# Reshaping a nanobody against a secreted fungal protein

The starting design is a 116-residue nanobody, modelled against a secreted protein from the Hypoxylaceae, or possibly one domain of it. All structures and binding effects here are predicted by computation, and none has been measured.

Target: MLRLSNLKISLLGLSVSLPLAVNAADCFSTEWKFYGNVYDDAWSTRSSLCTNGANGVNCNSDNTFCAVSAGNVVATWEGSNKNDMFAQCWGALNNAINQCVYSNKPGGDYKYNGNTWTITVLAV

Starting nanobody: EVQLVESGGGQVETGGSLRLSCQASGSTSSVRNYAWFRQRPGKEREFVATILVKYGWTTYGSSVKGRFTISRDNAKSTVYLQMNSLKPEDTAVYYCYALQKNSDSWGQGTQVTVSS

Here is the predicted structure of the unmutated complex.
Amino acid sequence: MLRLSNLKISLLGLSVSLPLAVNAADCFSTEWKFYGNVYDDAWSTRSSLCTNGANGVNCNSDNTFCAVSAGNVVATWEGSNKNDMFAQCWGALNNAINQCVYSNKPGGDYKYNGNTWTITVLAV
Amino acid sequence: EVQLVESGGGQVETGGSLRLSCQASGSTSSVRNYAWFRQRPGKEREFVATILVKYGWTTYGSSVKGRFTISRDNAKSTVYLQMNSLKPEDTAVYYCYALQKNSDSWGQGTQVTVSS
């Protein structure tokens, strides 16, 4: 699982290897006990948000914010242009999910180049 | 730190309605989402509804979708849960919840009792 996401990061073109920036999700500090399919739901939100035109993704009219949910997990993106989201989306949410959700945090965000991706676990 | 105080609980007949309120105070500008949870007798606390402060996006637990509505009044720092078509299985203590980056906060709870 984790290794496949690292290959996507290396394919981002001229990106200087930024292990601190790429690997540095900013997690909520509260620990949380998860029930149900939180891990599967988190990965489902990544797949939906990071796929252009996916069902269930709701964006504002300015295309500066998008959100999608699966179960009790919500993934969001915020930035200046939705089309800029897709290049880093898979890697950004991979970082947030692996670093925050798998550490039993109720979420976290990952910031890159004026974009913010956030994963939030709402409840059990 | 955010403090949450719930109100509006009480007893109501099946098919009735109640509106719960949650007054938030303190460092509310950093709250990312507010939520309602409930604890039914003999059950673990369960998710009811949430509202993301950014853009007002909402979602609901499957057992209440279509019957309950979460909303927020930014000017009053108040979160609401409108509960319609109430059933005896909605009897529970209802808790308001606020999530911030480095902390979360729970209200003390308000009892809702739905009689047959």
């Amino acid at each position: 699982m984790l290794r496949l996401s690292n290959l996507k990061i290396s394919l981002l073109g001229l990106s200087v290897s930024l292990p601190l920036a790429v690997n540095a999700a900013d997690c909520f500090s509260t620990e949380w006990k998860f029930y149900g399919n939180v891990y599967d739901d988190a990965w489902s939100t990544r797949s939906s948000l990071c796929t252009n035109g996916a069902n269930g993704v709701n964006c504002n009219s300015d295309n500066t914010f998008c959100a999608v949910s699966a179960g009790n997990v919500v993934a969001t993106w915020e930035g200046s242009n939705k089309n800029d989201m897709f290049a880093q989306c898979w890697g950004a949410l991979n970082n947030a999910i692996n670093q925050c959700v798998y550490s039993n945090k109720p979420g976290g965000d990952y910031k890159y180049n004026g974009n913010t991706w956030t994963i939030t676990v709402l409840a059990v | 730190e955010v403090q949450l105080v719930e109100s509006g609980g009480g007893q109501v007949e099946t098919g009735g309605s109640l509106r719960l309120s949650c007054q938030a105070s303190g460092s509310t500008s950093s709250v990312r989402n507010y939520a309602w949870f409930r604890q039914r007798p003999g059950k673990e606390r369960e998710f009811v509804a949430t509202i993301l402060v950014k853009y007002g996006w909402t979602t609901y637990g499957s057992s209440v979708k279509g019957r309950f509505t979460i909303s927020r009044d930014n000017a009053k720092s108040t979160v609401y849960l409108q509960m319609n078509s109430l059933k005896p299985e909605d009897t529970a203590v209802y808790y308001c919840y606020a999530l911030q980056k480095n902390s979360d906060s729970w209200g003390q709870g308000t009892q809702v009792t739905v009689s047959s």

Numbering runs sequentially along each chain and follows no antibody scheme. Target residues are marked as such; all others belong to the binder.

In CDR1, R32 rests on target F28. CDR2 lies across the target's strands, with K54, Y55 and W57 over the patch around target F65 and E78. CDR2's T50 and framework F37 and F47 meet the target's C-terminal tail, while CDR3 follows the loop from target D26 to W32.

Each round makes swaps in the template, the best design so far, and is compared with it. Swaps carry forward only when the variant becomes the template.

## Round 1: R32K + Y55R

R32 leans on target F28, and Y55 on target F65. Is this pair predicted to help or hurt? It hurts.

The variant has no reliable placement on the target. Losing ring-to-ring contact with target F65 could contribute, but neither swap can be singled out.

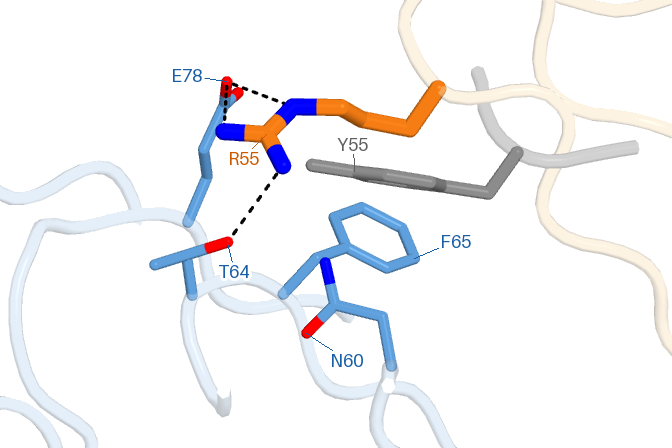
Y55R near target N60, F65 and E78, with the old side chain gray, the new one orange and the target blue. Throughout, dashed lines are the polar contacts of just the one model drawn; the discussion ignores those that don't recur across predictions.

## Round 2: R32T + W57R + Y97D

R32 meets target F28, W57 covers target A67, S69 and V74, and Y97 touches target W32. Weaker or stronger in the model: the binder with these swaps? Much weaker.

No convincing complex forms. Two aromatic rings become charged groups, which probably suit these largely nonpolar patches poorly.

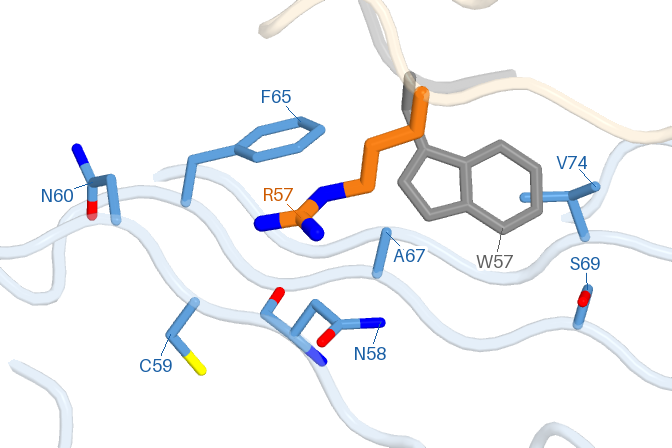
W57R beside target F65, A67, S69 and V74.

## Round 3: R32K + K54N + Y55E

R32 and Y55 lie against target F28 and F65, and K54 forms a salt bridge with target E78. Is this set likely to harm predicted binding? Yes, severely.

The binder's position becomes uncertain. Removing a positive charge and adding a negative one near target E78 may turn attraction into repulsion.

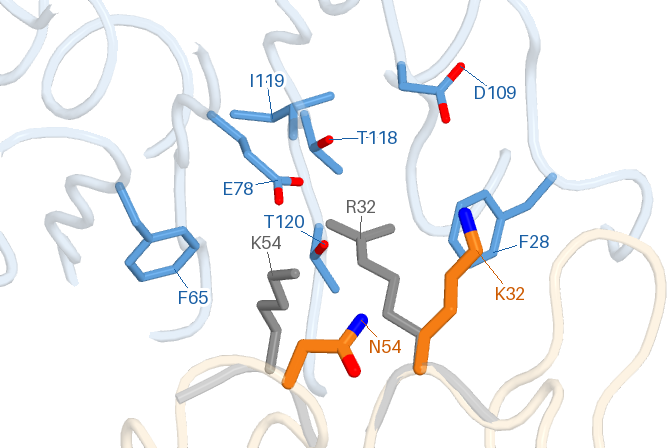
R32K and K54N near target F28, E78 and D109, with the variant laid onto the earlier design's pose.

## Round 4: G56D + L99F + S103G

G56 has no stable contact, L99 sits against target F28 and P106, and S103 grazes target S29 and T30. Do these swaps help or hurt in the model? They help, and the variant becomes the template.

F99 keeps the leucine's partners and adds target W32, while D56 and G103 touch little or nothing. Y97 loses target W32, and K101 loses some contact with target D26. A larger ring filling an aromatic patch is a plausible, though unisolated, cause of the gain.

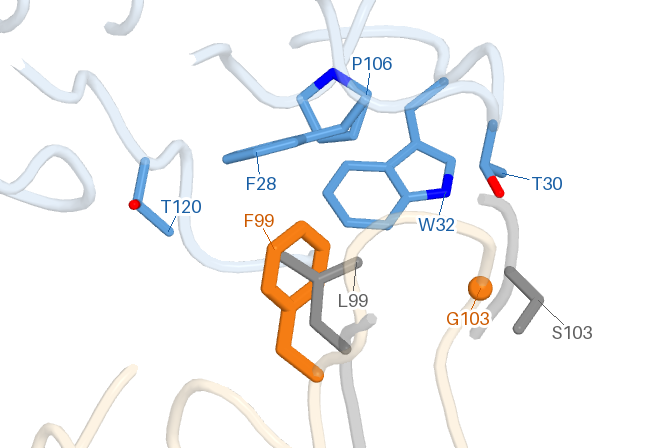
L99F and S103G near target F28, T30, W32 and P106.

## Round 5: R32V + N33Y

R32 touches target F28 and now pairs with target D109, while N33 only brushes target T120 and L122. Weaker or stronger, by prediction? Much stronger, so this is the new template.

Y33 lies on target T120 and L122 and hydrogen-bonds to the backbone of target A123. The binder shifts, moving F47 from target L122 to V124. V32 makes hardly any contact, so the likelier contributor is tyrosine, which offers both a broad ring and a hydroxyl.

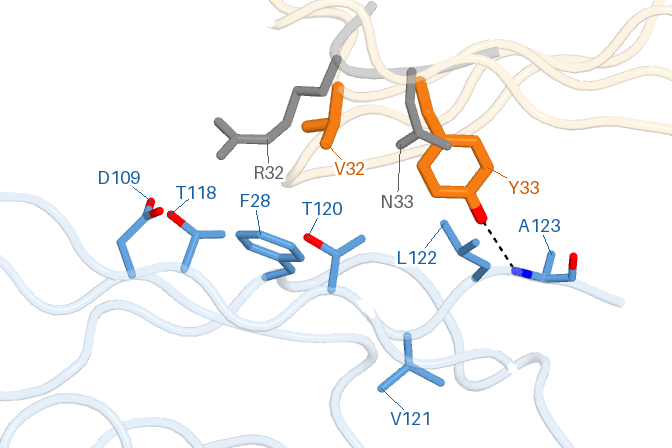
N33Y and R32V near target F28, T120, L122 and A123.

## Round 6: Y33N + Y55R + D56G

Y33 holds target T120, L122 and A123, Y55 contacts target N60 and F65, and D56 has no regular partner. Is this combination likely to harm modelled binding? Yes, greatly.

The model finds no dependable fit. Losing Y33's ring and hydrogen bond is a reasonable suspect, although Y55R also appeared in round 1.

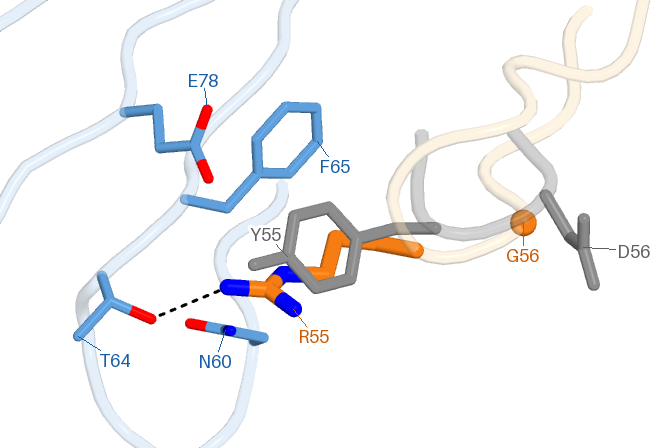
Y55R and D56G near target N60, F65 and E78.

## Round 7: V32R + V53T

V32 skims target T120, and V53 makes no lasting contact. Is this pair expected to help or hurt? Neither, so the template stays.

R32 regains target F28 and the salt bridge to target D109, T53 remains unengaged, and CDR3 trades some contacts for others. Restoring arginine changes the outcome so little that Y33 probably drove round 5.

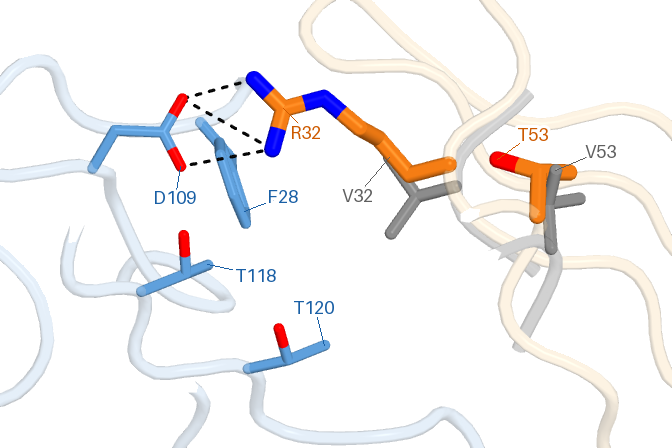
V32R and V53T, with target F28, D109 and T120.

## Round 8: Y55I + K101A + G103T

Y55 meets target N60 and F65. K101 touches target F28, pairs with target D109 and bonds through its backbone to target S29 and T30; G103 also bonds to target T30. Is the predicted binding weaker or stronger? Far weaker.

I55 still reaches target F65, and A101 and T103 keep most of the backbone bonds. The salt bridge disappears, which may matter beside the target's acidic residues, though replacing the flexible glycine could also cost.

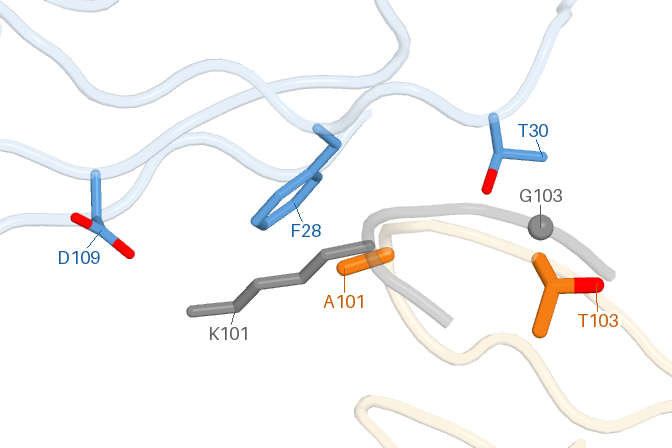
K101A and G103T near target F28, T30 and D109.

## Round 9: G103N + D104N

G103's backbone bonds to target T30, and D104 rests on the same residue. Are these swaps likely to harm predicted binding? Yes, likely harmful.

Both asparagines keep those contacts, and a hydrogen bond to target S29 passes from K101 to N102. Such small changes do not explain the decline.

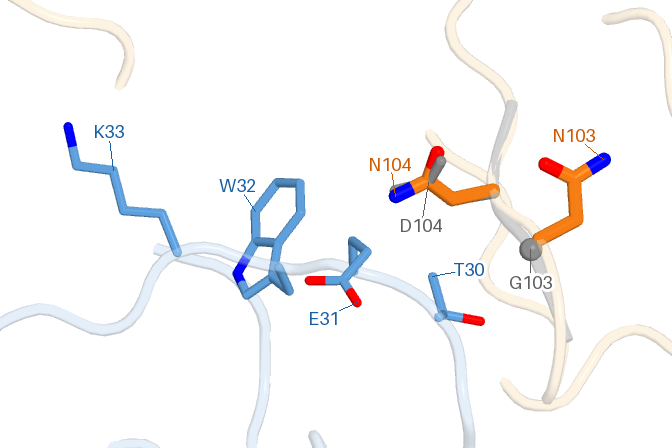
D104N and G103N beside target T30, E31, W32 and K33.

## Round 10: Y33N + Q100E

Y33 covers target T120 and L122 and bonds to target A123, while Q100's backbone bonds to target T30. Does this pair help or hurt the computed binding? It hurts considerably.

E100 keeps its bond, but N33 scarcely reaches the target, and F47 leaves target V124. The missing tyrosine is the likelier cause, though the added negative charge may contribute.

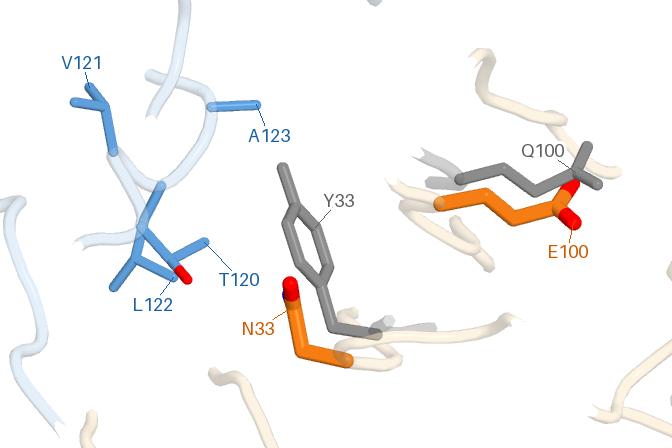
Y33N and Q100E, with target T120, L122 and A123.

## Round 11: Y55G + D104F

Y55 sits on target N60 and F65, and D104 on target T30. Weaker or stronger in the model? Neither, and the template is unchanged.

G55 only grazes target F65, while F104 still meets target T30. Unless the swaps offset each other, the ring at position 55 is dispensable in this template.

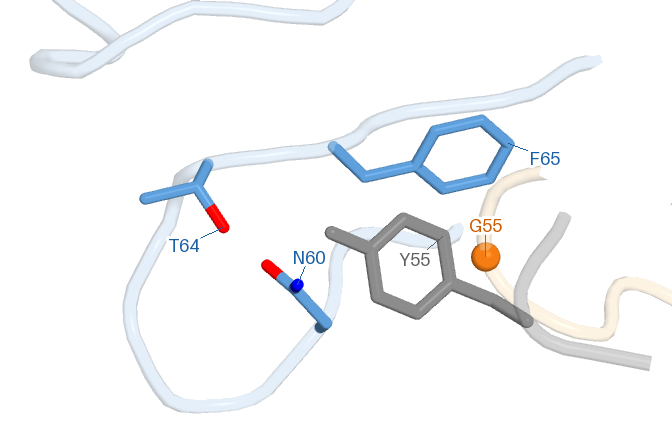
Y55G near target N60, T64 and F65.

## Round 12: Y33R + L52Y + D104F

Y33 engages target T120, L122 and A123, L52 brushes target V74, T76 and L122, and D104 touches target T30. Is this set likely to harm predicted binding? Yes, heavily.

R33 keeps target T120 and L122 but loses the hydrogen bond. Y52 settles on target V74 and T76, and F104 adds target W32. However, the binder shifts, taking F37 off target A123 and F47 off target V124. The added contacts apparently cannot replace the earlier grip on the tail.

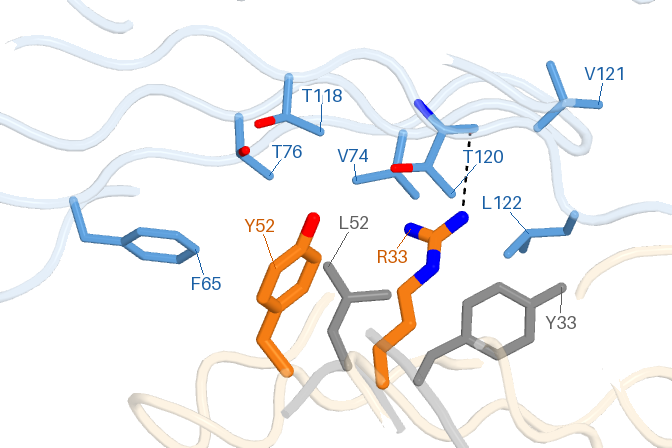
Y33R and L52Y near target V74, T76, T120 and L122.

## Round 13: Y33S + Y55Q + F99M

Y33 holds target T120, L122 and A123, Y55 meets target N60 and F65, and F99 touches target F28, T30 and P106. Are these swaps predicted to help or hurt? They hurt a great deal.

The binder moves, and S33 has no lasting contact. Q55 retains target F65, and M99 reaches target F28, W32 and P106. Serine is probably too short to do tyrosine's job, though the other swaps may share the cost.

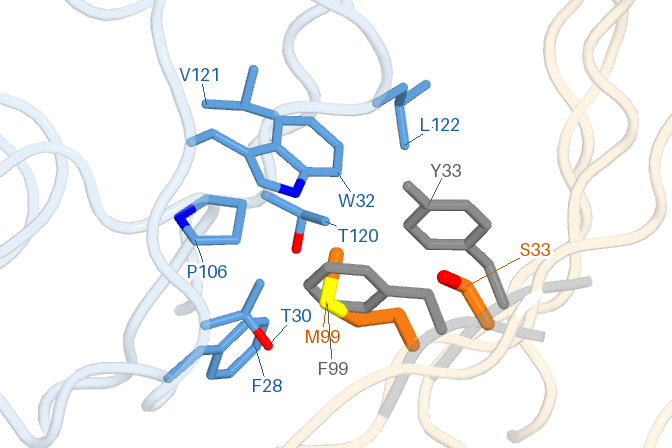
F99M and Y33S near target F28, W32, P106 and L122.

## Round 14: Y97V + Q100N

Y97 rests on target A123, and Q100's backbone bonds to target T30. Weaker or stronger, as modelled? Much weaker.

Both shorter residues disengage, the binder shifts, and Y33 loses its hydrogen bond. Y97 may help hold the target's tail where Y33 can reach it.

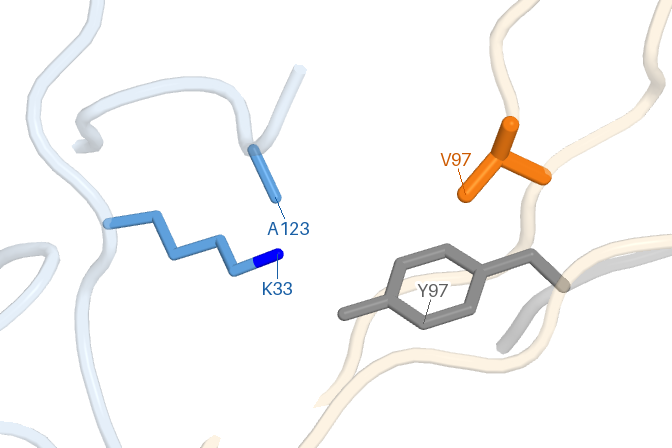
Y97V near target K33 and A123.

## Round 15: V32R + Y55G + N102D

V32 skims target T120, Y55 contacts target N60 and F65, and N102 brushes target S29 and T30. Is this combination likely to harm predicted binding? No, likely beneficial, and it becomes the template.

R32 meets target F28 and pairs with target D109, K101 switches from target D109 to D26, and F99 adds target W32. G55 and D102 make only glancing contact. Giving each aspartate its own partner might help, but round 7 formed these new salt bridges without a gain, so the contacts leave the improvement unexplained.

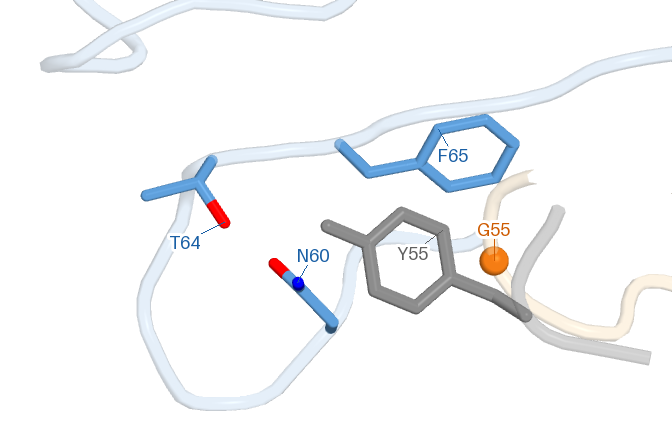
Y55G beside target N60, T64 and F65.

## Round 16: Y33A + T50K + Y97K

Y33 engages target T120, L122 and A123, T50 touches target L122, and Y97 touches target A123. Does this set help or hurt in the model? It hurts badly.

No trustworthy arrangement emerges. Removing two rings and adding two lysines probably leaves a poor surface for the target's hydrophobic tail.

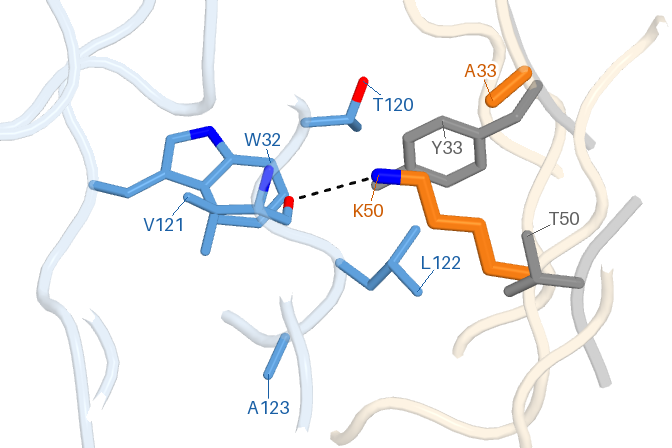
Y33A and T50K near target T120, L122 and A123.

## Round 17: R32S + G55I + Y97I

R32 contacts target F28 and D109, G55 grazes target F65, and Y97 rests on target A123. Is the expected binding weaker or stronger? Far weaker.

I55 reaches target F65, but S32 and I97 disengage. As the binder shifts, Y33 loses its hydrogen bond and F99 leaves target F28 and P106. The resemblance to round 14 suggests that position 97 needs its ring.

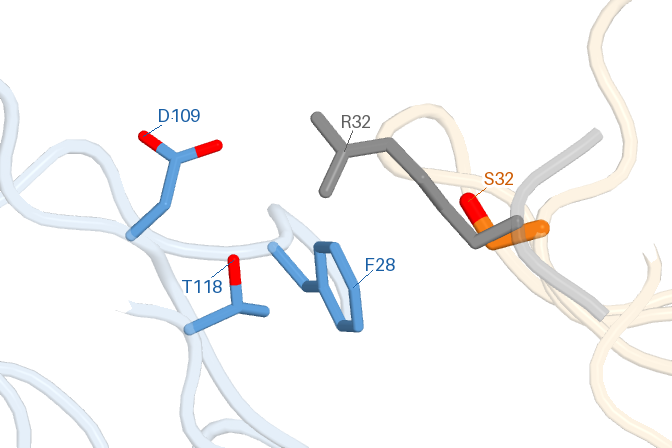
R32S near target F28, D109 and T118.

## Round 18: K54G + F99L

K54 lies on target F65 and pairs with target E78, while F99 touches target F28, T30, W32 and P106. Is this pair likely to harm computed binding? Yes, substantially.

G54 loses the salt bridge, and L99 keeps only target F28 and P106. R32 also leaves target D109 for target T76, T118 and T120. Lost charge pairing and reduced aromatic contact could both be responsible.

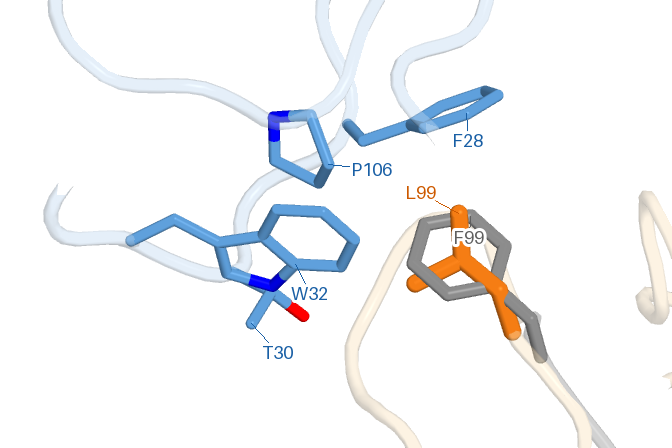
F99L among target F28, T30, W32 and P106.

## Round 19: T50K + W57I + G103Y

T50 touches target L122, W57 covers target A67, S69 and V74, and G103's backbone bonds to target T30. Are these swaps predicted to help or hurt? They hurt markedly.

K50 still meets target L122, I57 reaches only target F65 and A67, and Y103 loses the backbone bond. Y33's hydrogen bond also goes, and F37 and F47 leave target V124. Lysine may disturb the tail while isoleucine covers too little of the strands.

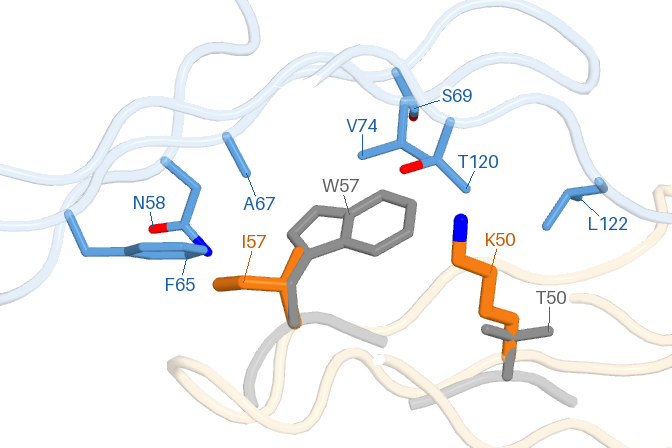
W57I and T50K near target A67, S69, V74 and L122.

## The final design

The best design comes from round 15 and carries N33Y + Y55G + G56D + L99F + N102D + S103G, with R32 restored. It is predicted to bind far better than the start, with a confidently modelled interface.

Final nanobody: EVQLVESGGGQVETGGSLRLSCQASGSTSSVRYYAWFRQRPGKEREFVATILVKGDWTTYGSSVKGRFTISRDNAKSTVYLQMNSLKPEDTAVYYCYAFQKDGDSWGQGTQVTVSS

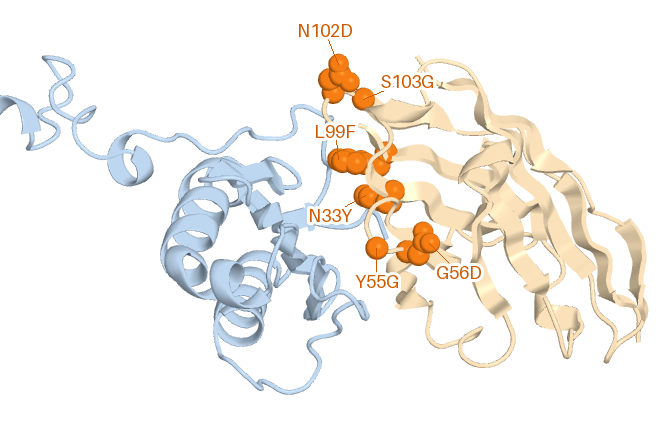
The final complex, with the target pale blue, the binder pale orange and the side chains that differ from the start as orange spheres.

## What this target wants from a binder

Because swaps always came in groups, these preferences are inferences. The predictions most clearly favor tyrosine at binder position 33, with its ring on target T120 and L122 and a hydrogen bond to the backbone of target A123. F37, F47, T50 and Y97 complete a largely nonpolar seat for the tail.

They also favor large aromatics on two other patches: F99 against target F28, W32 and P106, and W57 across target A67, S69 and V74. Positive side chains suit the nearby acids, with K54 at target E78 and K101 at target D26. R32 pairs with target D109, although valine also serves at that position. CDR3 lays its backbone along target S29 and T30, with glycine preferred at 103, and position 55 can do without a side chain.

The predictions argue against shrinking the rings at 33, 57, 97 or 99, placing lysine against the tail, or removing the charges at 54 and 101. Extra contacts appear to be a poor trade when they disturb the hold on the tail.